The starting design was a 76-residue minibinder whose three helices lay against a largely helical face of cAMP factor from Peptostreptococcus russellii.

Target sequence: MIHCGKTISIATTELTNKIQKAHIEIGLEITKAVAKAINPFESVEGLKEEESVLDSLIEKVSTYPDLTADDTATIYYKSKLDKTIWNTRINRDKYILNKKSFETYKELNKAITKAVGIQLNPASKCIDIDNAITNLNLAYETALSSK

Starting design: SEEDREEELIAAAARIWKAITVGARDQGLSKEFILSQAKHFYEQIKEEAEDEDDEEVVEIAEKIYKVYIRRVEEDD

Predicted starting complex, target first:
Amino acid sequence: MIHCGKTISIATTELTNKIQKAHIEIGLEITKAVAKAINPFESVEGLKEEESVLDSLIEKVSTYPDLTADDTATIYYKSKLDKTIWNTRINRDKYILNKKSFETYKELNKAITKAVGIQLNPASKCIDIDNAITNLNLAYETALSSK
Amino acid sequence: SEEDREEELIAAAARIWKAITVGARDQGLSKEFILSQAKHFYEQIKEEAEDEDDEEVVEIAEKIYKVYIRRVEEDD
């Protein structure tokens, strides 16, 4: 499939701020294209048609609505929380572990666990992710400022 | 061979699925997050394919998913 590289490039640049529906439709069409390409009975015309369908779909999803706070969080929103969680774990091990009270360490770990739960929940909204980032950063700063 | 071609197509699709779910480039994302996104994405693709009664696409989606998660786990 000569256009696989084009599809990857467009998928990574066009989907960043689009609703999850756009992601699913592109992923499904890629899967259909593979199924057709593997099928030894598929004609050249059928493969060209599928390629055209994929090109049209990529253009179509570029017009899909941008995310709002009330939309289900996409990879962009969740990846921001993942980076916050990761940085917090690193900073916890560096500045909190064995440098603050055990209770402070335990409370920060509770905050980290809560943030992970929000990240892994498929129903989390964009606003839930933004709030999780804010709350986790606050929990870390509270831990860092403690005795 | 035909098996080699199928394997290459599945592997290429797995890279595309990864790009769609978590981005093409390493962004320092945790394995736990990536696996969660891969699973959720696969389940939604599978559901759409089942709603269309397309068993071949369901089978292919599972193959793509297995390659995707295997590569994530090997990235240790």

Binder helix 1 reached from target I38 to I8 and I75, with binder W17 hydrogen-bonded to target T31. The following loop met target D82, helix 2 ran from target L120 to K32, and helix 3 covered target T31 to A35. All structures here, and all gains, losses and ties, were computed rather than measured. Mutated positions always belong to the binder.

The first design changed I to M at position 10, I to V at position 20 and V to Y at position 57. The old residues touched target I38, H23/I26 and T31/K32, respectively. It ranked far worse than the start and had no reliable placement. A tyrosine may have been too bulky to lie against the target helix, though it was not tested alone.

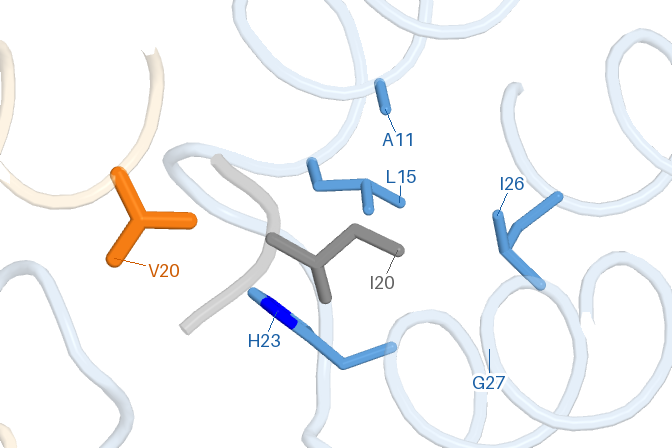
I to V at position 20, overlaid on the earlier pose, with the old side chain gray, the new one orange, and target L15, H23 and I26 blue. These views use one predicted model apiece and draw its polar contacts as dashes; some don't hold up in repeat predictions, and the text doesn't count them.

Next came V to M at position 22, which grazed target I75, E to D at position 52, salt-bridged to target K32, and I to D at position 64, against target T31. The combination was predicted to be strongly deleterious. No dependable complex emerged, possibly because a charge replaced a packed hydrocarbon while the salt bridge lost reach.

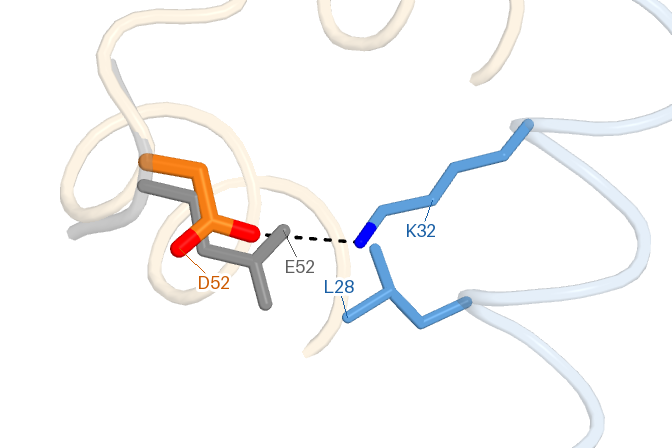
E to D at position 52, with target L28 and K32.

Another design combined G to N at position 28, near target D82 and W86, E to V at position 56, against target A35, and V to I at position 57, against target T31 and K32. The predicted effect was neutral. Binder I57 kept both partners, suggesting room for one more carbon, although V56 only brushed target A35 and binder W17 lost its hydrogen bond.

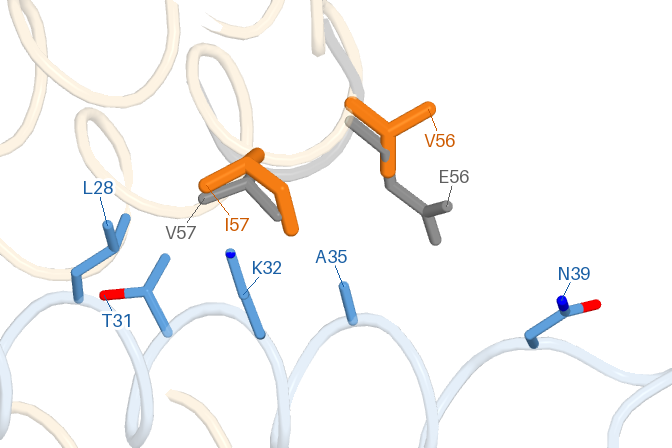
V to I at position 57 and E to V at position 56, with target T31, K32 and A35.

E to Q at position 2, which lacked a steady partner, was tried with Q to R at position 27, near target S79 and K83, and H to I at position 40, against target P122. This ranked level with the start. Binder Q2 and W17 gained hydrogen bonds to the target backbone at I38 and G27, perhaps offsetting the contact lost at position 40.

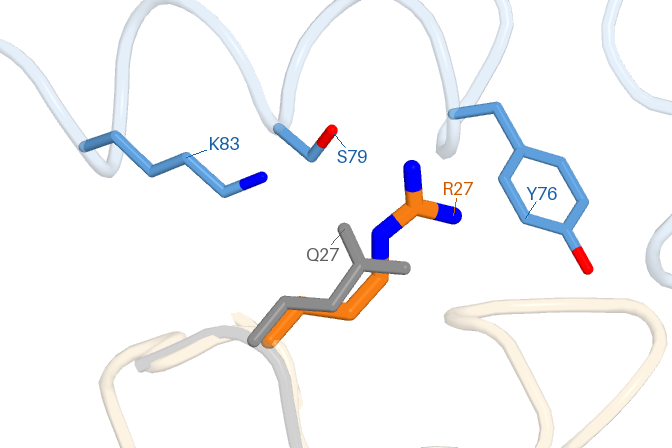
Q to R at position 27, with target Y76, S79 and K83.

The following design changed E to R at the unengaged position 2, V to S at position 22, near target I75, and E to R at position 56, against target A35. It was predicted to bind about equally well. The new residues only skimmed target P40, I75 and A35, suggesting tolerant positions at the rim.

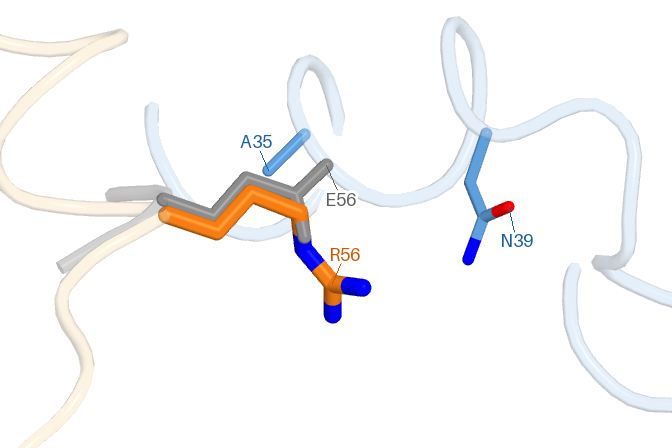
E to R at position 56, with target A35 and N39.

L to M at position 9, against target A37, accompanied I to V at position 20, against target H23 and I26, and Q to D at position 27, near target S79 and K83. The ranking hardly moved. Binder M9 additionally reached target M1 and I2, while binder V20 kept its packing and added a backbone hydrogen bond to target H23. That valine alone therefore seemed unlikely to explain the first design's result.

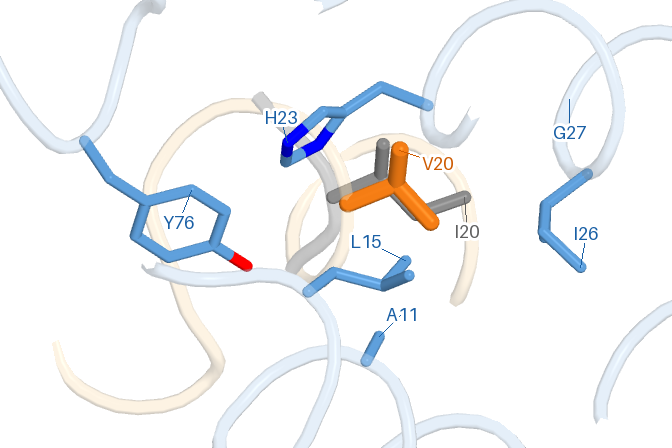
I to V at position 20, with target L15, H23 and I26.

In helix 2, one design changed F to K at position 33, F to W at position 41 and E to A at position 48. The phenylalanines lay against target K78/S79/D82/Q119 and H23/I24/G27, and the glutamate grazed target I24 and L28. The modelled interface deteriorated. Binder W41 reached target Y76 and binder A48 met target L28, but the binder shifted, its K33 left the old patch, and its I20 lost target H23 and I26. Either the new charge or the larger ring could have displaced it.

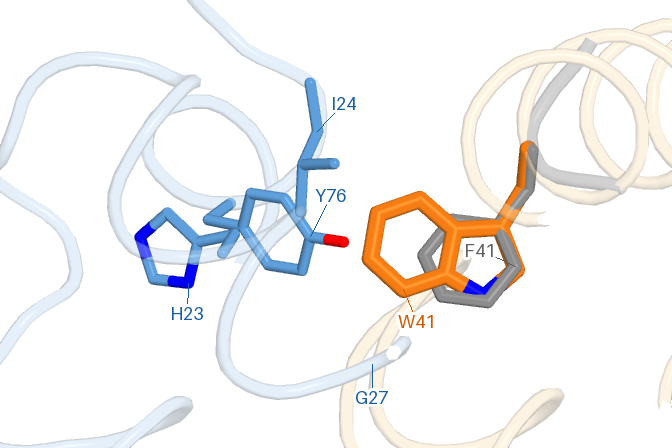
F to W at position 41, overlaid on the new pose, with target H23, I24, G27 and Y76.

Q to R at position 27, near target S79 and K83, was then combined with L to M at position 29, against target S79 and D82, and E to K at position 32, against target L120. The set was predicted to be neutral, leaving the start as the best design so far. Of that packing, only binder M29 against target S79 remained, so the rest probably contributed little.

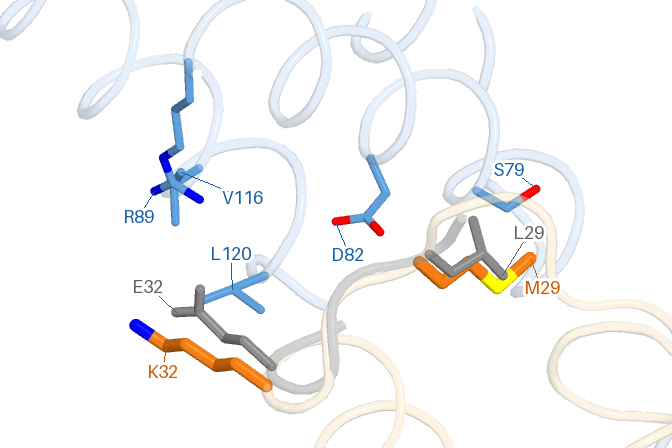
L to M at position 29 and E to K at position 32, with target S79, D82 and L120.

The next mutations were I to V at position 16, against target C4, I8 and I30, F to L at position 33, against target K78, S79, D82 and Q119, and E to M at position 56, against target A35. This design ranked better, and all three were carried forward. Binder V16 traded target C4 for T7, and binder M56 stayed on target A35. Binder L33, V22 and L29 all engaged target I75, and binder S36 hydrogen-bonded to the backbone of target L120. The smaller leucine may have let this region settle closer, although its effect was not isolated.

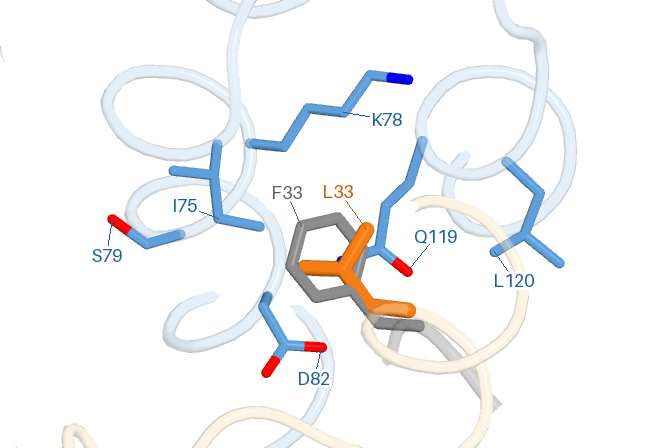
F to L at position 33, with target I75, K78, D82 and Q119.

On that background came R to L at position 5, near target A37, I to F at position 60, against target T31, V34, A35 and I38, and A to N at position 61, near target T31. Predicted binding was far worse. The binder could not be placed with confidence, perhaps because larger side chains crowded helix 3 off the target.

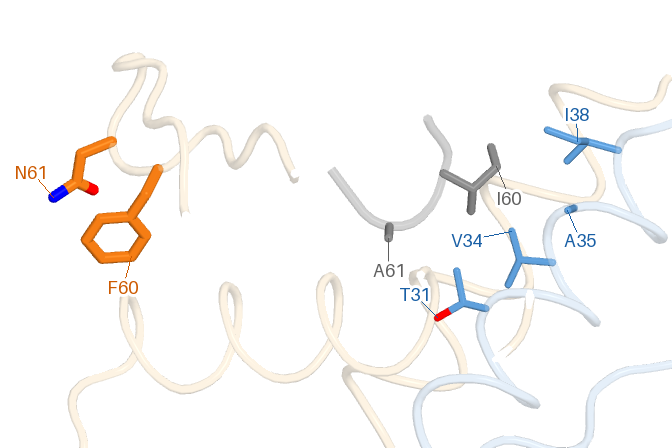
I to F at position 60 and A to N at position 61, overlaid on the earlier pose, with target T31, V34, A35 and I38.

L to I at position 33, against target I75, K78, D82 and Q119, was tried with A to E at position 61 and I to T at position 64, both facing target T31. The design ranked far worse, with no trustworthy pose. Polar groups may have suited this face of helix 3 poorly, though isoleucine's different branching could also have mattered.

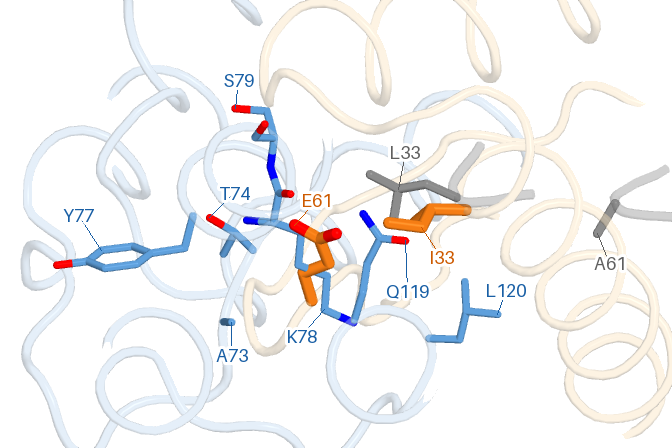
L to I at position 33 and A to E at position 61, overlaid on the earlier pose, with target K78, S79 and Q119.

Another design changed I to P at position 10, near target V34, L to N at position 29, against target I75 and S79, and L to A at position 33, in the patch around target K78. These mutations were predicted to be deleterious. Binder N29 made only glancing contact and A33 kept only target Q119. Lost hydrophobic packing was a likely cause, and proline may have strained helix 1.

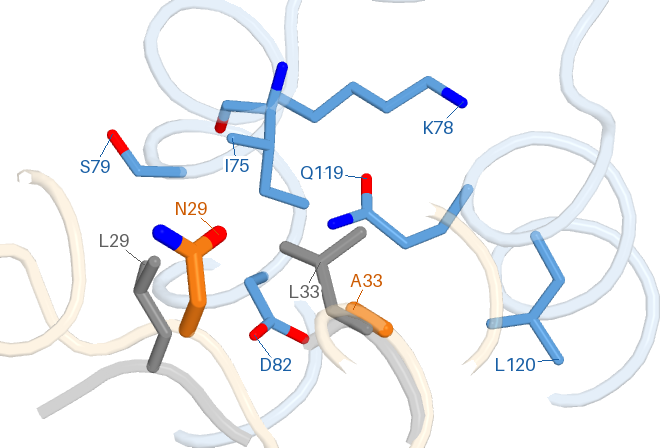
L to A at position 33 and L to N at position 29, with target I75, S79 and Q119.

I to V at position 10, near target V34, came with V to N at position 16, against target T7, I8 and I30, and R to V at position 25, which had no steady partner. The modelled interface improved, making this the best design so far and the new background. Binder V10 still grazed target V34, binder N16 kept target I8 and I30, and binder V25 now rested on target Y76. That nonpolar contact with an aromatic ring was a plausible source of the gain, but the mutations were not separated.

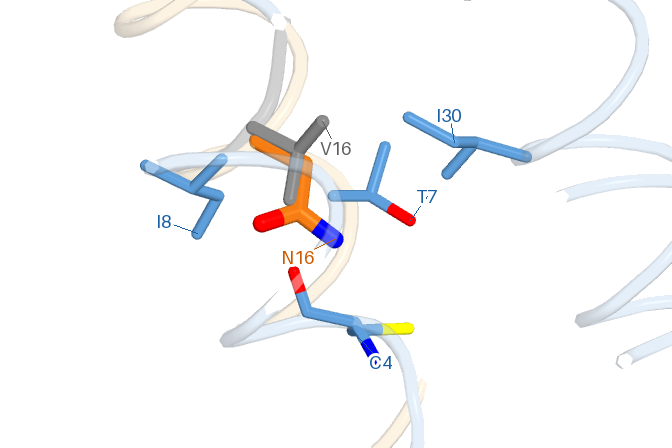
V to N at position 16, with target C4, T7, I8 and I30.

Next were A to G at position 13, near target I30 and V34, L to F at position 33, in the patch around target K78, and H to D at position 40, which hydrogen-bonded to target Q20 and touched P122. The design was predicted to bind worse. Binder D40 disengaged, and although F33 kept the patch, binder E32 and S36 lost target L120. The ring may have propped helix 2 away, and glycine tends to weaken helices.

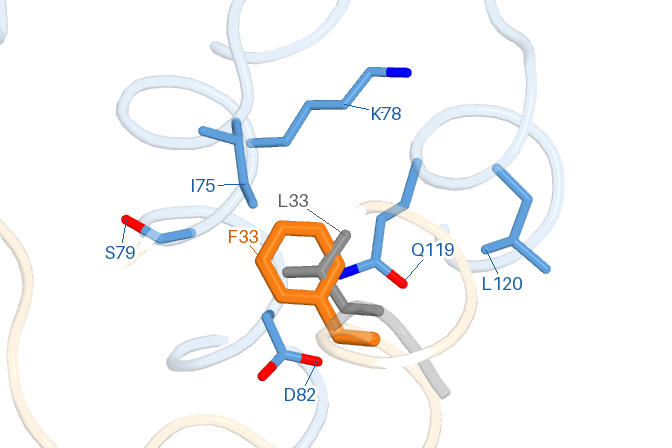
L to F at position 33, with target I75, K78, Q119 and L120.

E to Q at position 6, against target I38, was combined with N to R at position 16, against target I8 and I30, and I to K at position 64, against target T31. The predicted effect was strongly deleterious. No credible arrangement was found, possibly because two long, charged side chains faced largely nonpolar surface.

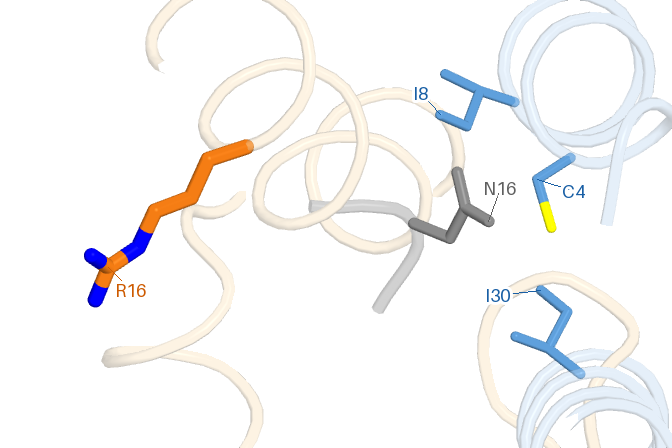
N to R at position 16, overlaid on the earlier pose, with target C4, I8 and I30.

The following design changed R to E at position 5, near target A37, N to I at position 16, against target I8 and I30, and H to N at position 40, the partner of target Q20 and P122. It ranked about the same and was not kept. Binder I16 added target C4 and T7, while binder Q44 took over hydrogen bonding to target Q20. Asparagine thus appeared unnecessary at position 16.

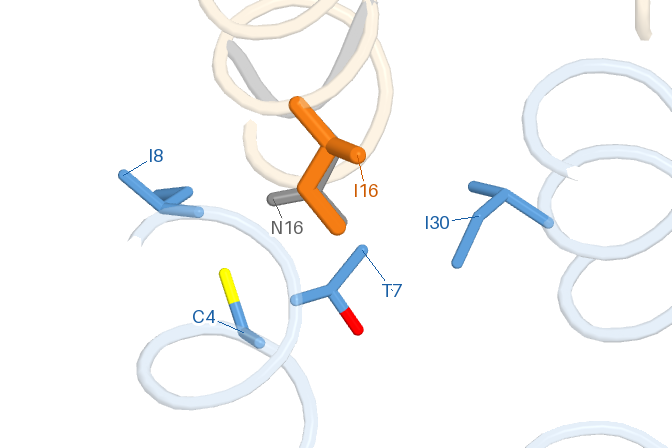
N to I at position 16, with target C4, T7, I8 and I30.

L to M at position 9, against target A37, accompanied A to P at position 13, near target I30 and V34, and I to S at position 45, against target G27 and L28. This ranked far worse, and its placement was uncertain. Since the methionine had been tolerated earlier, a mid-helix proline or the loss of isoleucine's bulk was the likelier cause.

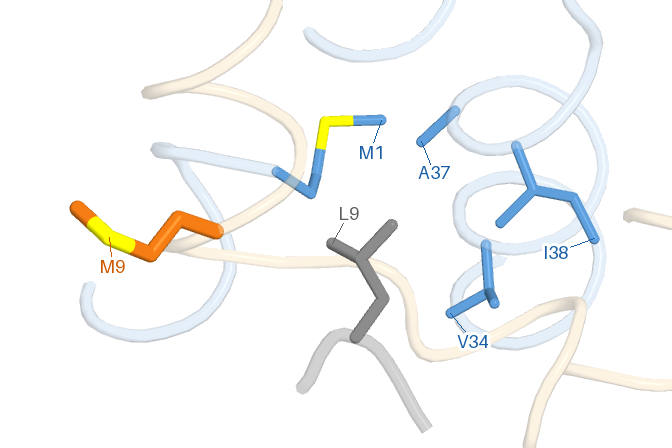
L to M at position 9, overlaid on the earlier pose, with target M1, A37 and I38.

N to P at position 16, against target I8 and I30, was tried with I to L at position 20, against target L15, H23 and I26, and L to F at position 33, in the patch around target K78. The modelled interface deteriorated. Binder L20 reached target T7 and A11, but binder W17 lost its hydrogen bond to target G27, and binder L29 and E32 lost target I75 and L120. Proline may have distorted helix 1 while phenylalanine again unsettled its neighbours.

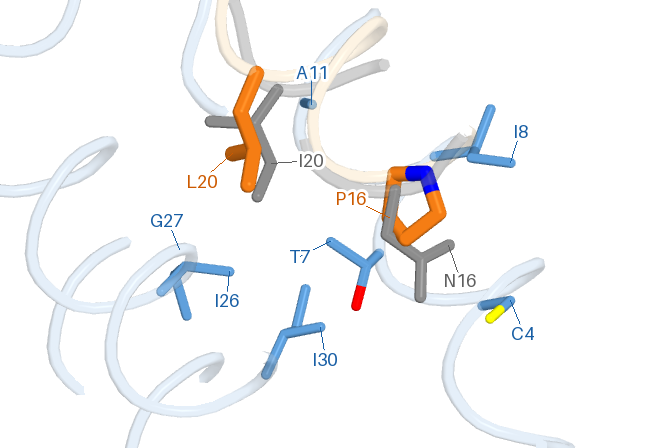
I to L at position 20 and N to P at position 16, with target T7, A11, I26 and I30.

A further design changed N to T at position 16, against target I8 and I30, L to V at position 33, in the patch around target K78, and I to S at position 34, near target I75. It was predicted to bind worse. Binder T16 kept only target I30, binder V33 kept only target Q119, and binder S34 had no steady partner. Like alanine, valine was probably too short to span the patch.

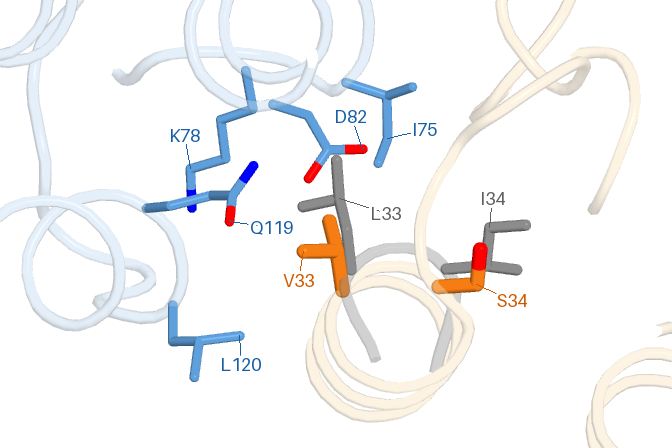
L to V at position 33 and I to S at position 34, with target I75, K78 and Q119.

The best design overall carried V10, N16, V25, L33 and M56. It ranked far better than the start, and its interface was predicted with confidence.

Final design: SEEDREEELVAAAARNWKAITVGAVDQGLSKELILSQAKHFYEQIKEEAEDEDDEMVVEIAEKIYKVYIRRVEEDD

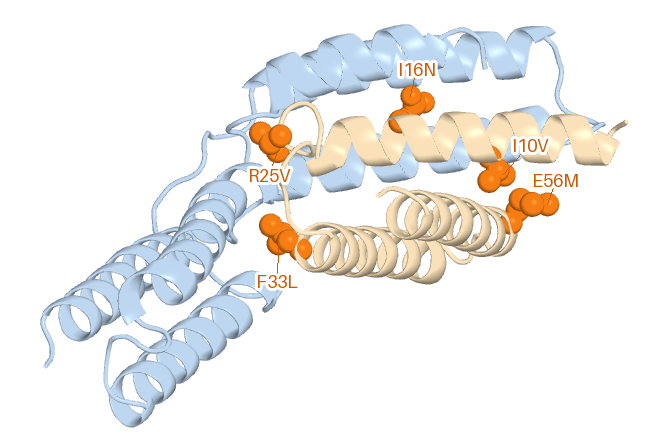
The final complex, with the target pale blue, the binder pale orange and side chains that differ from the start as orange spheres.

The predictions favored a mostly hydrophobic binder face along the target helix from H23 to I38. Binder I20, F41, I45, V57, I60 and I64 supplied the packing, W17 hydrogen-bonded to target G27 and T31, and binder E52 paired with target K32. At the second patch, around target I75, Y76 and D82, they favored leucine at binder position 33, supported by nonpolar V25 and L29 and hydrogen bonds from S30 and S36. Position 16 accepted isoleucine, valine or asparagine, and rim positions 2, 27 and 56 tolerated varied chemistry.

Because mutations came in groups, the warnings remain inferences. The predictions disfavored proline in helix 1, aromatic residues at positions 57 and 60, polar or charged residues at 45, 61 and 64, arginine at 16, and every tested replacement of leucine at 33.